Shaping a nanobody against a Vibrio phosphatase domain

The surface this nanobody covers is made of helices and neighbouring loops, where phenylalanines and a methionine lie among polar and charged side chains. It belongs to a Vibrio protein containing a phosphotyrosine protein phosphatase I domain. All structures and binding outcomes here are predicted, and none is measured.

The target sequence is: MDVTPIKVLFVCVKKGVRAAIAKAIVEQKSNGMIQATCSGFEPGPTPPVIIEELSNVLDVSITSESKTVFQYKKNDEDFDYVVTLCDKVSHEQCHMFIECVDVVCSHVPNRLHWTIPNLANALELTGNERTLFVKKVVEQINLKVMQLLEIVEAKKLKEPASY

The starting nanobody is: QVQLVESGGGLVQAGGSLRLSCAASGRTSGILNMGWFRQAPGKEREFVAVVQVSTGRTDYAHSVKGRFTISRDNAKNTVYLQMNSLKPEDTAVYYCAVAAVQRDGWVYFYWGQGTQVTVSS

Backbone model:
């Protein structure tokens, strides 16, 4: 296996919870192939109840503190992929968000845009309904991470590097 | 804080044209992009067009591509939407929107009050 990991930046349209879930799943599943970083874009609270539900669904703690995409060094931060996470069916302005990320990260050669529900939608739910909603979002992210792993593997096979 | 004022809406016959304007004021130095959304009665607000301030790059909803043109006045924080070949399904309240970076490093989305566009057949 190549000892140089593929660097991926996950960017939520919000404070970074969905990006942190993606990072956690990638780190569990990539066997060191991917080095993931998470970031946010629009400010907002991270309700503790959602963090607790995530801890019950995942084997790792999810922290809510993240940097914005603008707090990384622009041209000095070297990413192979940038991946946006945004909820196209609800109240997130995905087109404006994606346009901003594409400009800020214009030096990143691979840009992907994922439609992932906003976890804040679970706040109106209780008990099993909330837990099922959170599990569903995590599974959607897991599916996208598995697809990303396939893309990354295919890209490594196409590189002209010897060895 | 960014304030947005739309103008130029009105009643027009199918096949006609309208030009919408949106003037941004207040703390405009952090504006990243400016765009238009619309909301028809009983429907969700939907994307129409966006222009990136730093590059001039534009994007459009599929339903309006080729008919609508977004543009920006370089000297002013004003964005325009030229709407040609209007159809009854373009009837909606049109909202100007801005994404702007503030001092805390986060992006905020700002919205205008909306301007009504009505396309009669």
């Amino acid at each position: 296996m190549d000892v140089t990991p593929i660097k991926v930046l996950f960017v939520c349209v919000k404070k970074g919870v969905r990006a942190a879930i993606a990072k956690a799943i990638v780190e569990q599943k990539s066997n060191g192939m991917i080095q993931a970083t998470c970031s946010g874009f629009e400010p907002g609270p991270t309700p503790p109840v959602i963090i607790e539900e995530l801890s019950n669904v995942l084997d790792v703690s999810i922290t809510s503190e993240s940097k914005t995409v603008f707090q990384y060094k622009k041209n000095d931060e070297d990413f192979d992929y940038v991946v946006t996470l945004c909820d196209k069916v609800s109240h997130e302005q995905c087109h404006m968000f994606i346009e901003c990320v594409d400009v800020v990260c214009s030096h990143v050669p691979n840009r992907l845009h994922w439609t992932i529900p906003n976890l804040a939608n679970a706040l109106e739910l209780t008990g099993n309904e909330r837990t099922l909603f959170v599990k569903k979002v995590v599974e959607q992210i897991n599916l996208k991470v598995m697809q990303l792993l396939e893309i990354v593997e295919a890209k490594k096979l196409k590189e002209p590097a010897s060895y | 804080q960014v304030q947005l004022v739309e103008s130029g809406g009105g009643l027009v016959q199918a096949g006609g044209s309208l030009r919408l304007s949106c003037a941004a004021s207040g703390r405009t130095s952090g504006i990243l992009n400016m765009g238009w959304f619309r909301q028809a009665p009983g429907k969700e607000r939907e994307f129409v067009a966006v222009v990136q301030v730093s590059t001039g790059r534009t994007d459009y909803a599929h339903s309006v591509k080729g008919r609508f043109t977004i543009s920006r006045d370089n000297a002013k924080n004003t964005v325009y939407l030229q709407m040609n070949s209007l159809k009854p399904e373009d009837t909606a309240v049109y909202y100007c929107a801005v994404a702007a970076v503030q001092r805390d490093g986060w992006v905020y989305f700002y919205w205008g009050q909306g301007t009504q566009v009505t396309v009669s057949s």

Residues are numbered sequentially along each chain, not by an antibody scheme. Every swap is in the binder, whose variable loops are CDR1, CDR2 and CDR3. Each variant is compared with the template, the best design so far.

What does W106→Y + V107→L do in CDR3? It gives a far poorer predicted binder. In the template, W106 lies against target K15, G40, F41, E42, P43 and T68, while V107 touches F41 and F70 and shares a backbone hydrogen bond with F41. The variant cannot be placed reliably, and the effects of the two swaps cannot be separated.

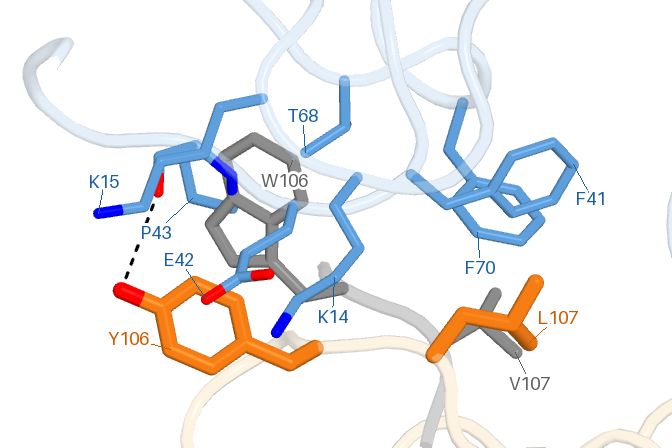
W106→Y + V107→L near target F41, P43 and F70, with old side chains in gray, new ones in orange and target residues in blue. Each close-up shows one of several predicted models, with close polar atoms joined by dashes; the description keeps to bonds found in a majority of the models.

How does W106→Y + F109→Y fare? This pair is predicted to weaken binding greatly. F109, also in CDR3, normally rests against target F41, E42 and Q93. Both positions stay aromatic, but one ring system shrinks and each gains a hydroxyl. No dependable complex emerges to show which change matters.

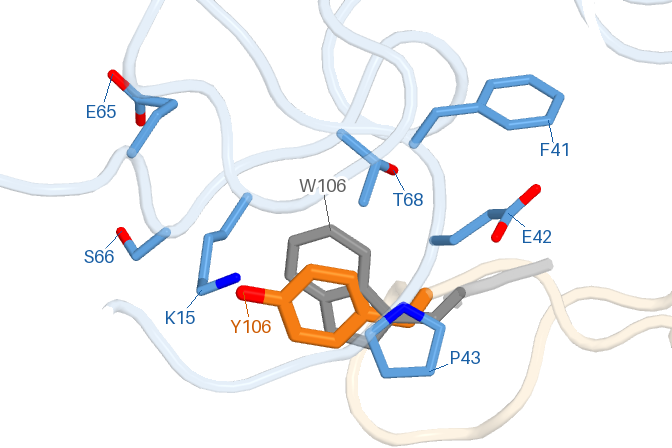
The W106→Y swap of this pair, beside target K15, F41, E42 and P43.

What follows from Q52→F + V107→H? Predicted binding is much weaker. Q52 in CDR2 originally touches target V103, and V107 sits against target F41 and F70. A polar histidine may suit those rings poorly, or phenylalanine may crowd position 52, but the variant's placement is too uncertain to tell.

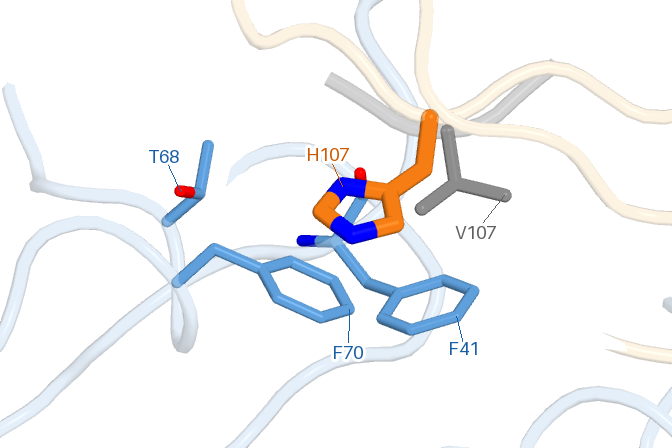
V107→H near target F41, T68 and F70, with the variant laid onto the template's pose.

Does T55→Q in CDR2 make a difference? Yes, it makes a far poorer predicted binder. T55 has no consistent contact with the target, yet with the longer glutamine the nanobody finds no convincing position. The contacts do not explain this.

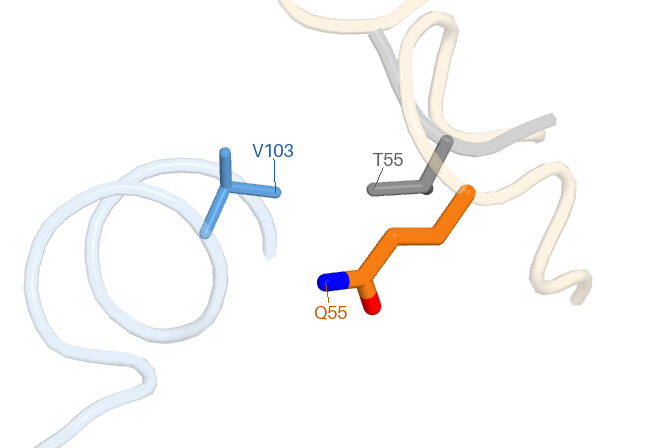
T55→Q, shown with target V103.

What about V101→L in CDR3? The swap is predicted to strengthen binding, and this variant becomes the template. Both side chains lean on target F70. Leucine is one carbon larger and reaches further, so it probably fits the same hydrophobic ring more snugly.

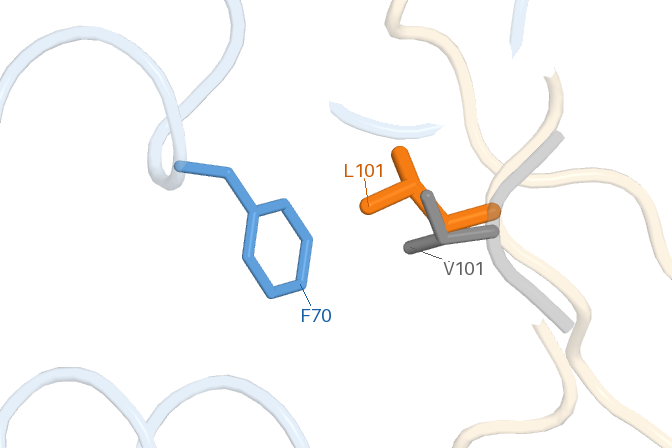
V101→L next to target F70.

How does the template respond to L32→E + A99→I? It becomes a poorer predicted binder. In CDR1, E32 keeps leucine's contacts with target F70 and C100. In CDR3, A99 only grazes target M96 and C100, whereas I99 presses against both and F41. Binder F37 also gains target Q93. A charge in oily surroundings, or crowding at 99, may outweigh the added contact.

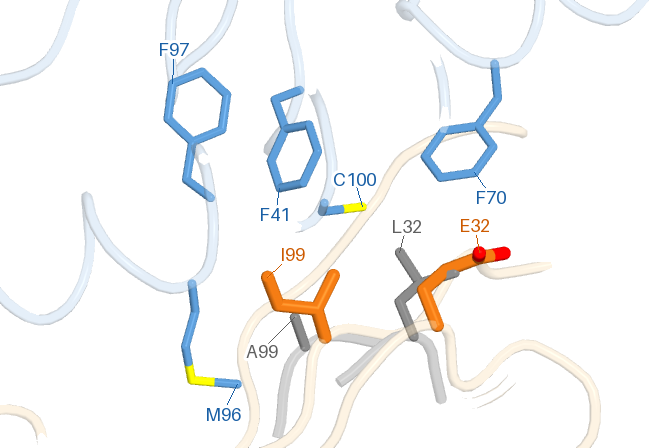
L32→E + A99→I among target F41, F70, M96 and C100.

What comes of Q52→H + G105→W? The result is a better predicted binder, and both swaps join the template. H52 stays against target E99 and V103 and adds a hydrogen bond to E99. In CDR3, W105 preserves glycine's backbone hydrogen bond to target T68 and spreads its rings over F70, Q71 and K74. Binder F109 loses contact with target M96. Either swap, or both, could supply the gain.

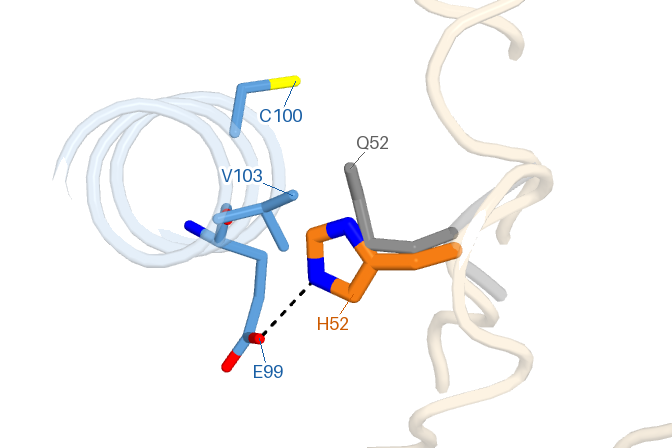
Q52→H beside target E99, C100 and V103.

What is the effect of N33→D in CDR1? It is predicted to weaken binding sharply. N33 rests on target M96 and hydrogen-bonds to its backbone. D33 does neither and touches target C100 instead, while binder F109 regains M96. Aspartate is similar in shape but lacks the amide's hydrogen-bond donor, and its charge may be unwelcome near target E99.

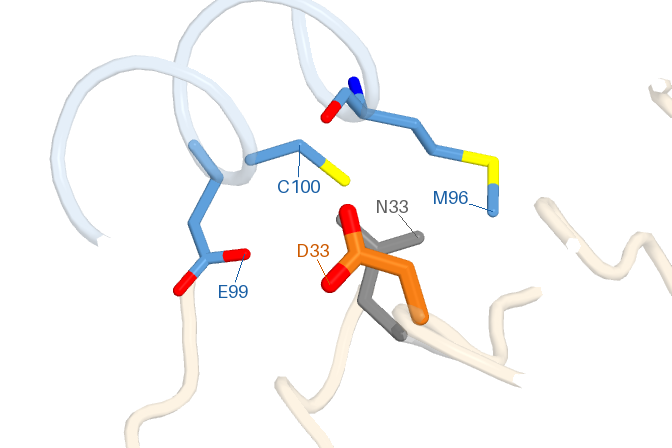
N33→D with target M96, E99 and C100.

How does W106→L compare with the template? It is a much poorer predicted binder. Tryptophan spans target K15, the G40 to P43 stretch and T68, whereas the leucine variant has no trustworthy bound arrangement. Hydrophobic character alone seems unable to replace that broad, flat surface.

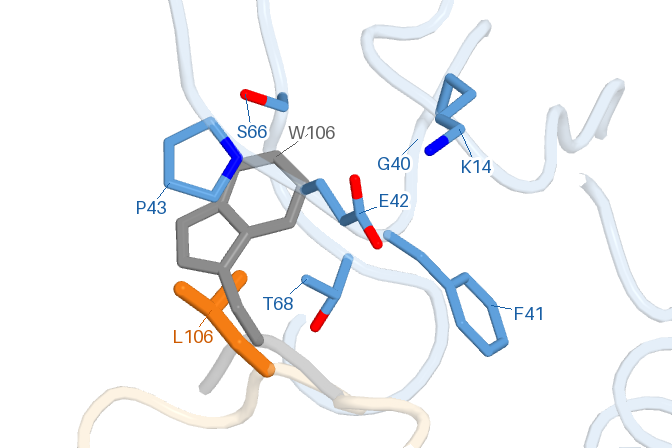
W106→L by target G40, F41, E42, P43 and T68.

And W106→Y on its own? Predicted binding again weakens greatly. Tyrosine holds on to target F41, E42, P43 and T68 but misses K15 and G40. Nearby, binder Y108 leaves P43, and binder F109 trades target E42 for V13. The smaller ring apparently fills the site incompletely, which could also account for the earlier pairs containing this swap.

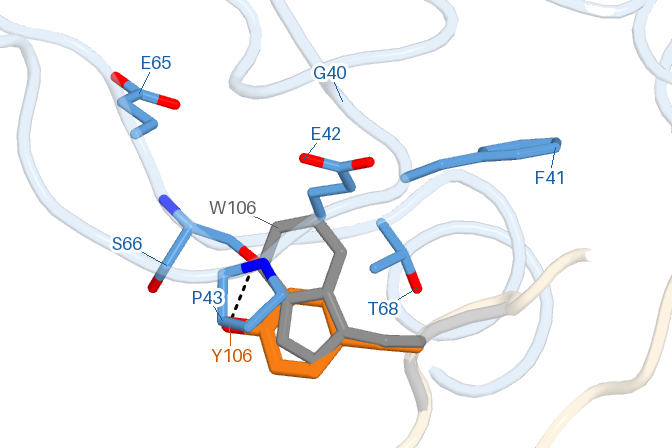
W106→Y by target G40, F41, E42, P43 and T68.

Where does W105→I lead? It yields a poorer predicted binder. The backbone hydrogen bond to target T68 survives, as does contact with Q71, but isoleucine reaches neither F70 nor K74. This suggests that tryptophan's wide coverage of the helix is useful, although it does not settle what binder H52 contributes.

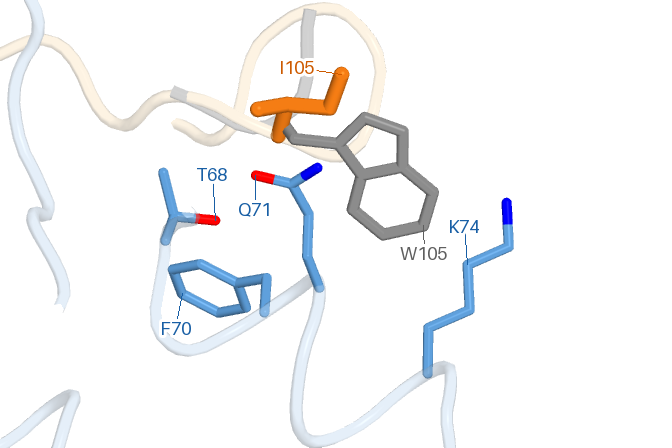
W105→I alongside target T68, F70, Q71 and K74.

What happens with R57→Y in CDR2? The swap is predicted to weaken binding substantially. R57 forms a salt bridge with target E99 in the starting design, though in the current template it merely brushes E99 and V103. Tyrosine settles against E99 but carries no positive charge. Lost attraction to this acidic patch is a plausible cause.

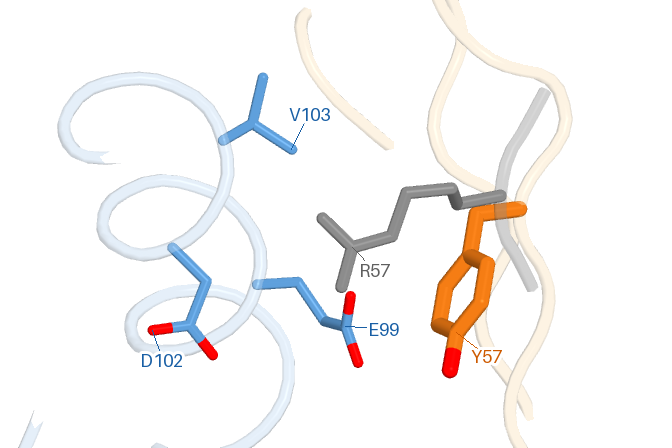
R57→Y near target E99, D102 and V103.

How does A99→L turn out? This variant is a poorer predicted binder. Leucine reaches target M96, F97 and C100, where alanine makes little contact, and binder V50 and F109 pick up M96. However, binder L32 loses C100, and W106 loses target K15 and G40. Extra bulk here may nudge other residues out of place, a reading consistent with the earlier pair containing isoleucine.

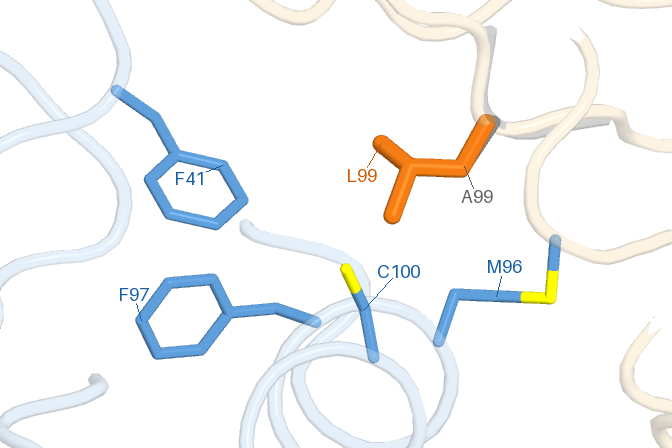
A99→L among target F41, M96, F97 and C100.

Does T55→S change anything? It produces a far poorer predicted binder. Threonine only skims target V103 in this template, serine makes no lasting contact, and the nanobody shifts on the target. Direct contacts explain little. Since both glutamine and serine fare badly, threonine's branched shape may help to support CDR2.

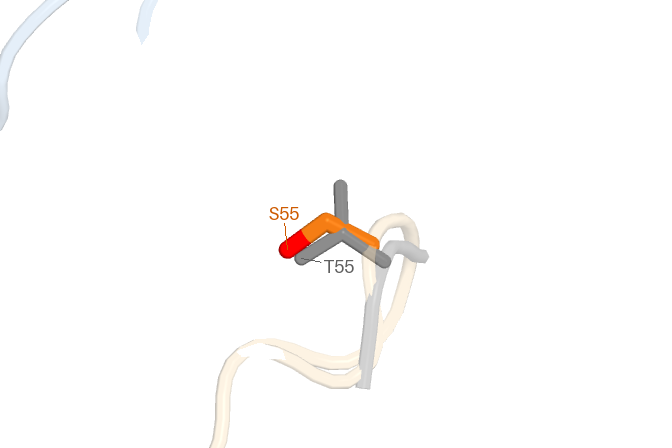
T55→S, with the old binder laid onto the new pose.

What does L32→R bring? It is predicted to weaken binding severely. Leucine nestles against target F70 and C100, and the arginine variant cannot be docked with any certainty. Together with the earlier pair containing glutamate, this suggests that the patch prefers an uncharged, hydrophobic partner.

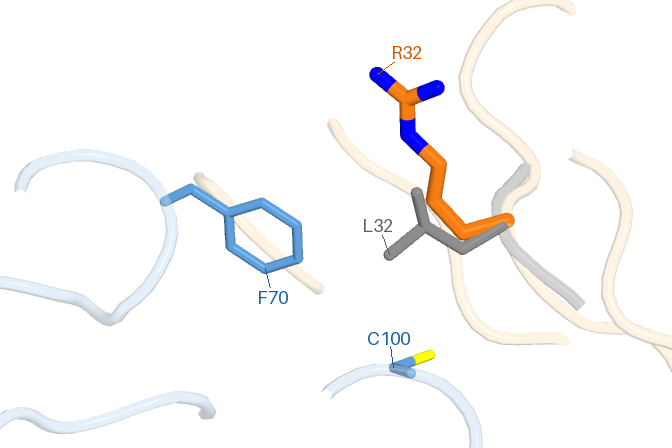
L32→R near target F70 and C100, with the variant laid onto the template's pose.

What results from Y108→T in CDR3? The variant is a better predicted binder and becomes the template. Tyrosine touches target P43, while threonine has no regular partner on the target. The contacts offer no reason for the gain, though a smaller, branched residue might favor the loop's bound shape.

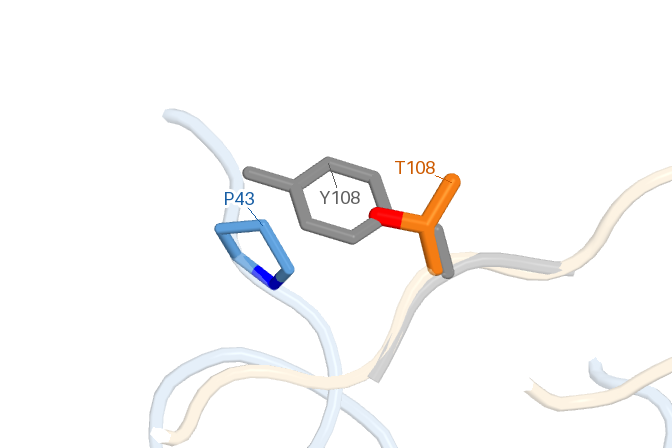
Y108→T beside target P43.

How does F109→E play out? It makes a much poorer predicted binder. Phenylalanine lies against target F41, E42 and Q93, and no reliable placement is found for the variant. Glutamate removes an aromatic surface beside F41 and would bring a negative charge close to E42, both likely costs.

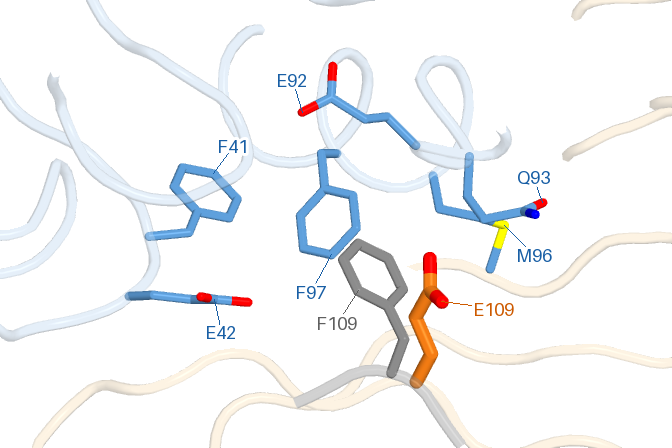
F109→E among target F41, E42, E92 and Q93.

The best design overall carries Q52→H + V101→L + G105→W + Y108→T and is a far better predicted binder than the starting nanobody.

Its sequence is: QVQLVESGGGLVQAGGSLRLSCAASGRTSGILNMGWFRQAPGKEREFVAVVHVSTGRTDYAHSVKGRFTISRDNAKNTVYLQMNSLKPEDTAVYYCAVAALQRDWWVTFYWGQGTQVTVSS

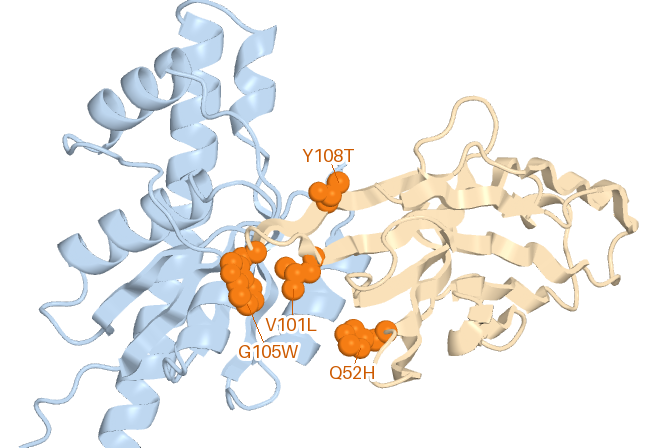
The whole final complex, with the target in pale blue, the binder in pale orange and side chains that differ from the start as orange spheres.

For this target, the predictions favor an aromatic and hydrophobic CDR3. Tryptophan at binder 106 covers the target loop around F41, supported by phenylalanine at 109 and the backbone hydrogen bond of V107. Target F70 is best served by leucines at binder 32 and 101 and by tryptophan at 105, which also covers target Q71 and K74.

Along the target stretch from H95 to V103, they favor a mix of packing and polar partners. Binder N33 offers a neutral amide that hydrogen-bonds to the M96 backbone and, in the final model, to E99. Binder H52 rests against E99 and V103, though its earlier hydrogen bond is no longer seen. The framework contributes too, with F37 on target M96, F47 on H95 and W111 on Q93.

Among binder positions with little direct contact, the predictions prefer threonine at 55 and 108, arginine at 57 and a small alanine at 99. They argue against shrinking either CDR3 tryptophan, adding bulk at 99, or placing a charge at 32 or an acid at 33 or 109.